# Side-chain recognition between a nanobody and a HutD family protein

The target is a HutD family protein from *Nocardioides zeae*.

Target sequence: MPWRNGAGVTRELAADPGGAWRVSVAAIDGPAPWSAFPGVDRVSCVVAGEGLVLTVDGAEQPVRRGEVLAYRGESVVLGRPLGGPVQNLNLVLARGRATGSMRVVDLASVEPGADDVLLWALGEEPGSAGRAVVVSATAR

Starting nanobody, numbered sequentially: QVQLVESGGGLVQAGGSLRLSCAASGFTFSDYPFYWYRQAPGKEREWVAAIFRYYGNTEYADSVKGRFTISRDNAKNTVYLQMNSLKPEDTAVYYCYVKTSDSYWGQGTQVTVSA

Structure prediction before any mutation:
Amino acid sequence: MPWRNGAGVTRELAADPGGAWRVSVAAIDGPAPWSAFPGVDRVSCVVAGEGLVLTVDGAEQPVRRGEVLAYRGESVVLGRPLGGPVQNLNLVLARGRATGSMRVVDLASVEPGADDVLLWALGEEPGSAGRAVVVSATAR
Amino acid sequence: QVQLVESGGGLVQAGGSLRLSCAASGFTFSDYPFYWYRQAPGKEREWVAAIFRYYGNTEYADSVKGRFTISRDNAKNTVYLQMNSLKPEDTAVYYCYVKTSDSYWGQGTQVTVSA
Repeated sequence: MPWRNGAGVTRELAADPGGAWRVSVAAIDGPAPWSAFPGVDRVSCVVAGEGLVLTVDGAEQPVRRGEVLAYRGESVVLGRPLGGPVQNLNLVLARGRATGSMRVVDLASVEPGADDVLLWALGEEPGSAGRAVVVSATAR
Repeated sequence: QVQLVESGGGLVQAGGSLRLSCAASGFTFSDYPFYWYRQAPGKEREWVAAIFRYYGNTEYADSVKGRFTISRDNAKNTVYLQMNSLKPEDTAVYYCYVKTSDSYWGQGTQVTVSA
């Protein structure tokens, strides 16, 4: 789904059938405000590109590829790519109805869990042990 | 009783193909992600592939990406690993894994790839 301001496109990757949580990936090409979502918590991780600067309630938070940032859905968020376009995973959790997290793991030591809903490999460079983002979520 | 039973292993020449199966019972199969791991002699067990319950999402270790395909059949309570373009370094015991309230491993199936 393209954003109204033309700065990005979002695709849903997984969702709770009851609406308690969802995971999406956004391709982000330029600076833009991000929508506020009252009543949710959000977890963000850049999975492709150099990174983002997220300004969360006025505080700049640089987020390099593979770094995880959690913030309230009520926050005022501005996102700016550090270099070229990025892809960013976003986990949305309805507050009080879901719990979840993102963690970056070495693929050689992945610790599977019952609540894992998505795994995203961070790199495809030849000859390196890759890192991955594991997204976990469960409805209460 | 949770059970995972792997099958489909064997001896194959490099460049060949095998399909592994993991028959699962004792829990609601469609509620959980499933994983394939492998362990070569003298090495630590390593993750190979994962399949998740939502949207058909899968992921693979870099060493097998493009050659292996994980799939599931919820009607048969079975997870599969299609292994193509096999190499001698793929020689290992392959294990199916699920985590419910506890972790469960199958007994493993041997895959041997000759040069």

All complexes described here are computed, and the binding outcomes are predictions drawn from them, not measurements.

## Round 1: Y32F and F52W

The starting nanobody is the first template, the design against which a variant is judged. Its Y32 rests on target A114, and its F52 lies along target D116, V117, L118 and L119.

Next to the template, the Y32F/F52W variant is predicted to bind far worse. No reliable pose emerges. The larger indole may not fit at position 52, although the substitutions are not tested separately.

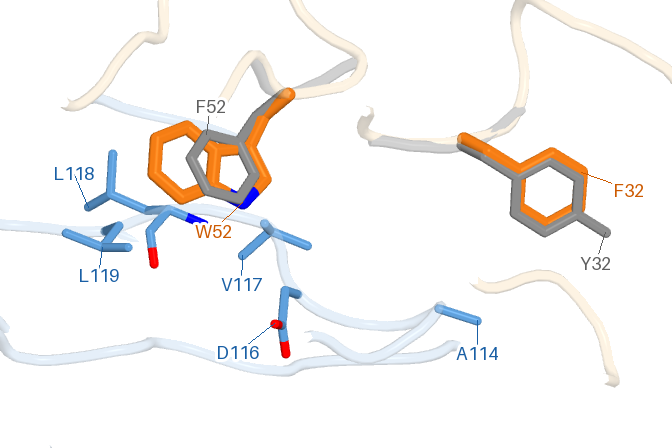
Y32F and F52W overlaid on the template pose near target A114 and D116–L119, with old side chains gray, new ones orange and target residues blue. The close-ups each come from a single predicted structure, whose polar contacts are dashed; only those that persist from model to model count as bonds in the text.

## Round 2: F52V and Y54L

Both substitutions replace aromatic CDR2 residues. Binder F52 covers target D116–L119, while Y54 meets target A14, W21 and V117.

Edited this way, the nanobody is expected to bind far less strongly. Its position on the target is uncertain. Valine and leucine remain hydrophobic but may cover too little of the surface.

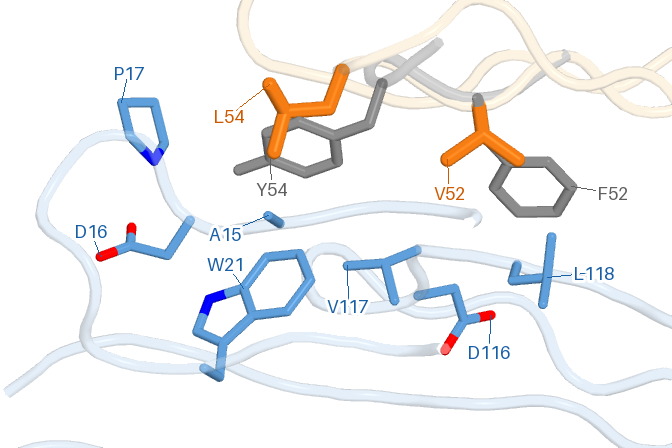
F52V and Y54L overlaid on the template pose near target W21 and D116–L118.

## Round 3: Y54W and Y55L

Binder Y54 contacts target A14, W21 and V117. Its neighbor Y55 lies against target E12–A14 and hydrogen-bonds to E12.

Given Y54W and Y55L, the model expects greatly diminished binding and finds no dependable pose. Leucine cannot supply the hydrogen bond, and tryptophan may crowd its site.

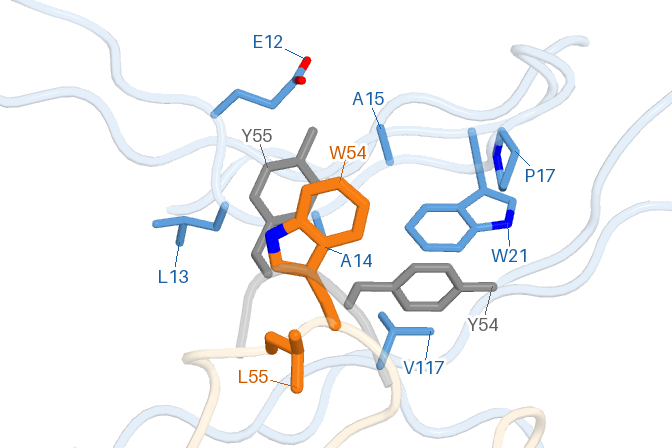
Y54W and Y55L overlaid on the template pose near target E12–A15, W21 and V117.

## Round 4: Y32F and Y35S

In CDR1, binder Y32 touches target A114, and Y35 presses against target P112.

This variant is predicted to be much the stronger binder and becomes the template. F32 retains A114, while S35 only grazes P112. Binder P33 now meets target P112 and G113, W47 reaches target V110, and Y97 leaves P112. Removing the bulky ring at 35 may let the target loop settle closer, though Y32F could also contribute.

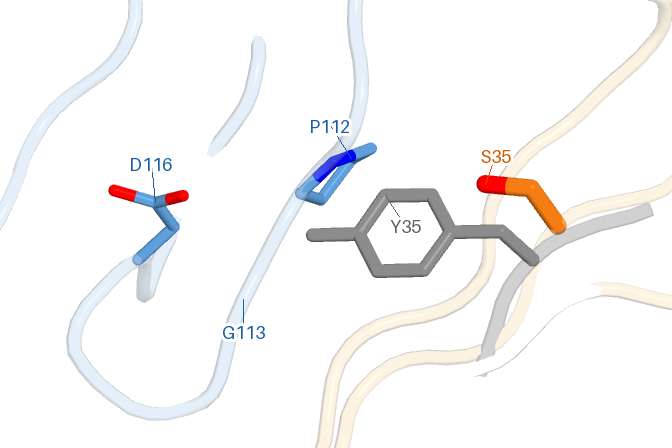
Y35S beside target P112, G113 and D116.

## Round 5: P33I and K99H

Binder P33 sits against target P112 and G113, and K99 also touches G113.

Following P33I and K99H, predicted binding is far worse than the template's. The complex has no trustworthy arrangement. Losing proline's rigidity or lysine's flexible reach could disturb the fit to this loop.

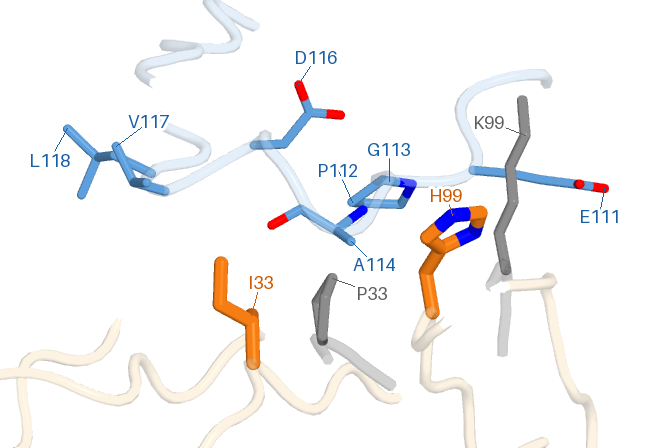
P33I and K99H near target E111–A114.

## Round 6: A50P and Y97D

Binder A50 only brushes target P112. In the current template, Y97 lies against target E111 and hydrogen-bonds to it.

Beside the template, the A50P/Y97D variant is predicted to bind far worse. No convincing pose forms. Aspartate could repel E111, and proline could distort the strand leading into CDR2.

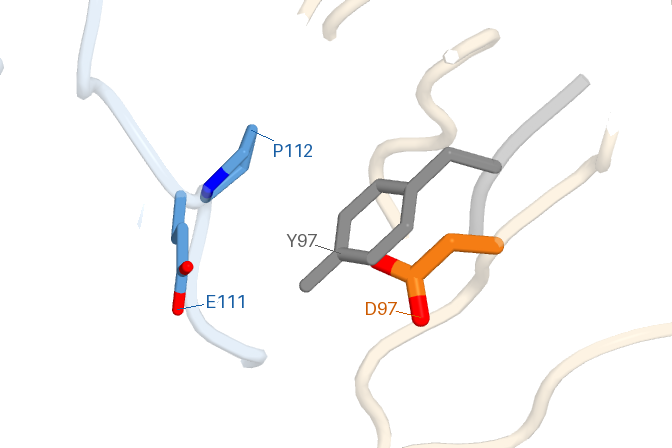
Y97D near target E111 and P112.

## Round 7: S35G and Y55P

Binder S35 makes marginal contact with target P112, whereas Y55 covers target E12–A14 and bonds to E12.

With these substitutions, the nanobody should bind far less strongly in the model. Neither new residue holds a stable contact. Binder N57 shifts its backbone bond from target L13 to V117, while Y54 loses target A14 and E59 loses packing against target A121. Proline probably reshapes CDR2 as well as removing the tyrosine's interactions.

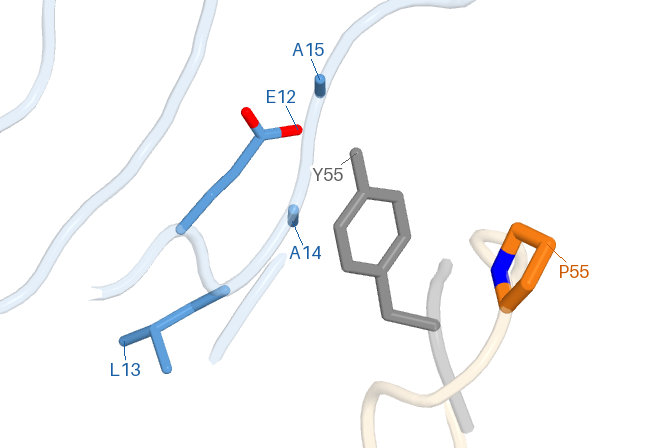
Y55P beside target E12–A15.

## Round 8: F52V and Y55H

Binder F52 now spans target P112 as well as D116–L119. Y55 supplies the hydrogen bond to target E12.

Given F52V and Y55H, the model expects sharply diminished binding, with no reliable pose. Histidine may be too short to replace tyrosine, but F52V, shared with round 2, could explain the loss alone.

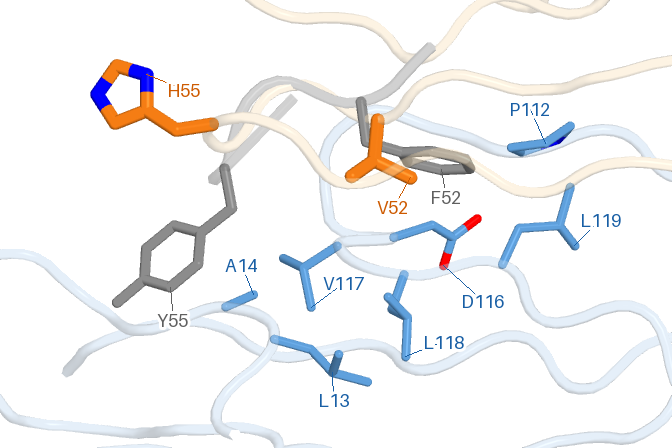
F52V and Y55H near target L13, A14, P112 and D116–L119.

## Round 9: S35G and Y55D

Glycine again replaces binder S35 at the edge of target P112. Aspartate replaces Y55 along target E12–A14.

This variant is predicted to be much the weaker binder. G35 makes no lasting contact, D55 barely reaches target L13, and binder Y54 slides from target A14 to P17. A short acid seems poorly suited beside E12, although S35G, shared with round 7, may also be costly.

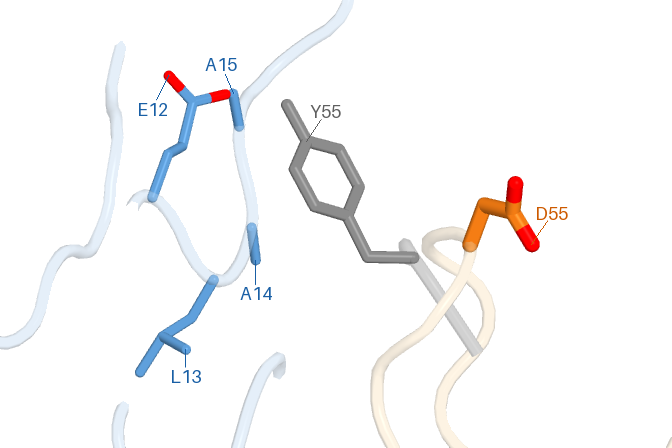
Y55D beside target E12–A15.

## Round 10: A50L and Y97V

Binder A50 lies just within reach of target P112, and Y97 bonds to target E111.

Following A50L and Y97V, the target is expected to be bound far worse than by the template. L50 packs against P112, and binder S103 bonds to E111 as V97 disengages. However, binder W47 loses target V110 and L119, and Y55 loses packing against target E12. Leucine may wedge the surfaces apart, gaining one contact at the expense of others.

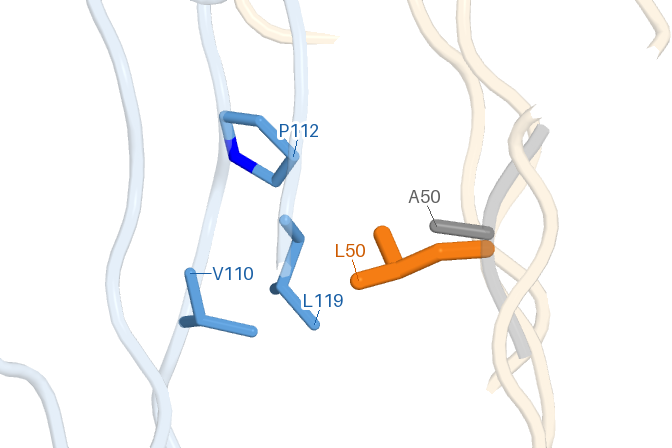
A50L among target V110, P112 and L119.

## Round 11: S35P and N57S

Binder S35 skims target P112. N57 bonds to the backbone of target L13 and rests against target L118.

Next to the template, the S35P/N57S variant is predicted to bind worse. P35 packs against P112, and binder Y55 gains target A15. S57 preserves the L13 bond but loses L118. That lost packing, or backbone strain from proline, may outweigh the gains.

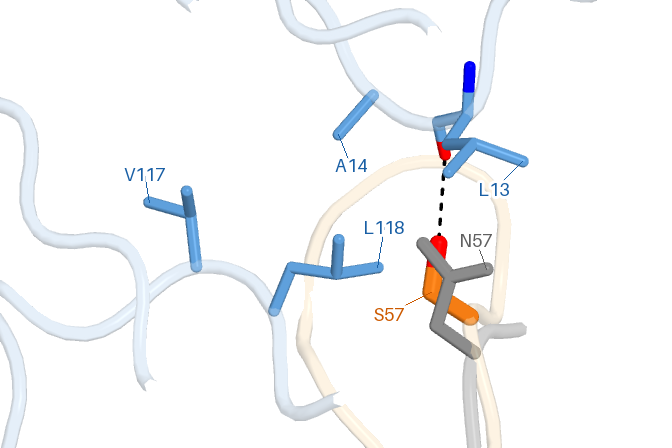
N57S near target L13, A14, V117 and L118.

## Round 12: Y54F and Y97G

Binder Y54 occupies the patch formed by target A14, W21 and V117, while Y97 engages target E111.

Edited this way, the nanobody is predicted to bind more strongly, and it becomes the template. F54 keeps the same partners, suggesting that this nonpolar patch needs no hydroxyl. G97 has no persistent contact, and binder S103 takes over the bond to E111. That exchange also occurs in round 10, so it does not guarantee improvement. Neither substitution can be credited alone.

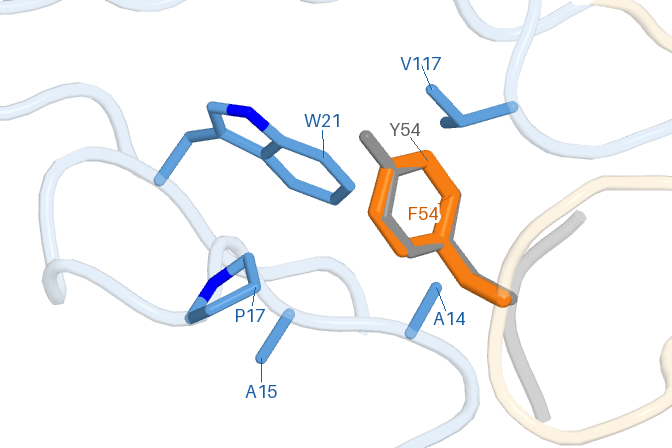
Y54F near target A14, W21 and V117.

## Round 13: F32Y and F52Y

Each substitution adds a hydroxyl. Binder F32 touches target A114, and F52 spans target P112 and D116–L119.

Given both, the model expects greatly diminished binding. Y32 keeps A114, but Y52 loses P112. Binder W47 also loses its packing and backbone hydrogen bond with target A108. The hydroxyl at 52 may disrupt a snug fit, though reversing round 4's Y32F could also matter.

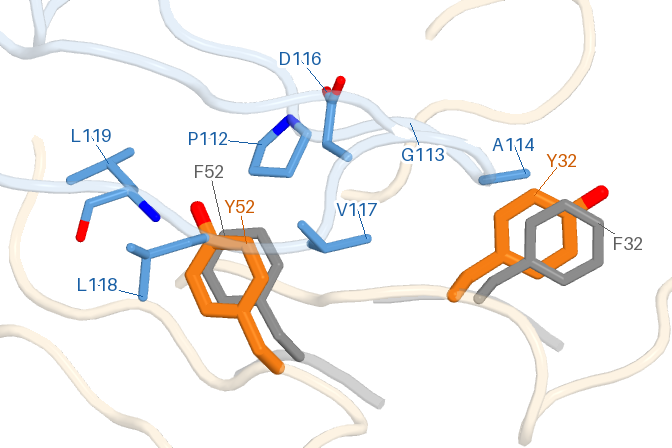
F32Y and F52Y near target P112–A114 and D116–L119.

## Round 14: Y55S and K99H

Binder Y55 covers target E12–A14, and K99 rests on target G113.

This variant is predicted to be far weaker than the template, and its pose is unresolved. Serine keeps a hydroxyl but probably cannot reach E12 or replace the ring. K99H, also present in round 5, is another possible cause.

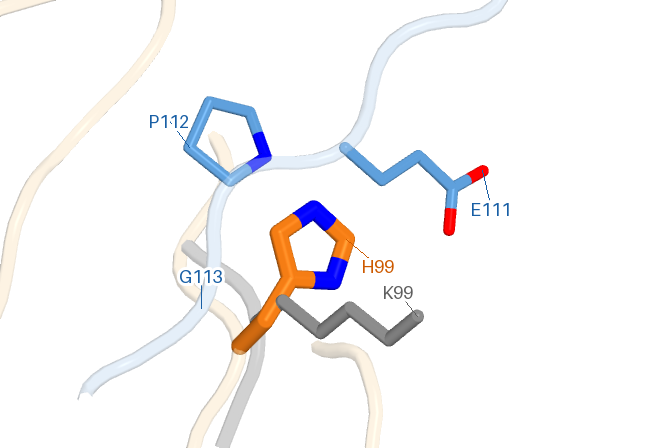
K99H near target E111–G113.

## Round 15: K99T and S103K

In CDR3, binder K99 touches target G113, and S103 hydrogen-bonds to target E111.

Following K99T and S103K, predicted binding is worse than the template's. T99 retains G113, and K103 packs against E111 and forms a salt bridge with it. These contacts do not explain the decline.

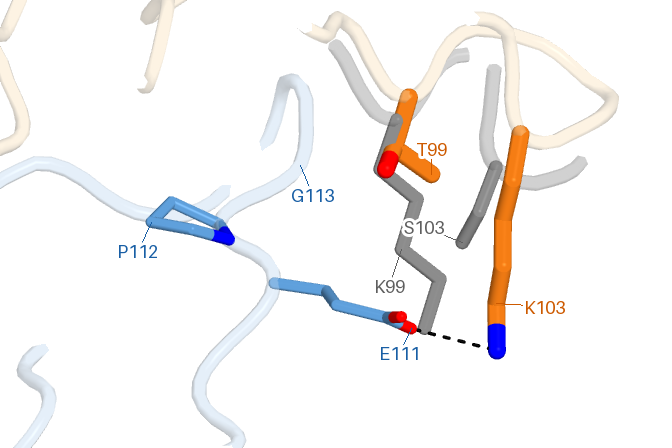
K99T and S103K near target E111–G113.

## What the target favors

The best design comes from round 12 and carries Y32F, Y35S, Y54F and Y97G. It is predicted to bind far better than the starting nanobody, with a confidently modeled interface.

Final sequence: QVQLVESGGGLVQAGGSLRLSCAASGFTFSDFPFSWYRQAPGKEREWVAAIFRFYGNTEYADSVKGRFTISRDNAKNTVYLQMNSLKPEDTAVYYCGVKTSDSYWGQGTQVTVSA

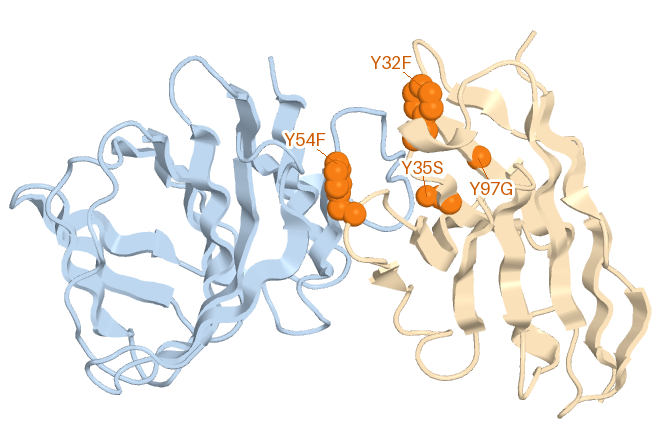
The final complex, with the target pale blue, the binder pale orange and substituted side chains as orange spheres.

The predictions favor an aromatic CDR2 core: F52 across target P112 and D116–L119, F54 against target A14, W21 and V117, and Y55 bonded to target E12. Binder N57 and E59 add bonds to the target backbone at L13 and A121, while framework Y37 and W47 hold the stretch around target A108 and V110.

Around target E111–A114, the favored arrangement combines compact binder residues P33, S35, A50 and G97 with F32 on A114, K99 on G113 and S103 bonded to E111.

Because substitutions come in pairs, the cautions are provisional. The predictions discourage replacing binder F52 or Y55, enlarging A50, introducing proline at 35, 50 or 55, and placing acids near target E12 or E111. An added contact, even a salt bridge, does not by itself improve predicted binding.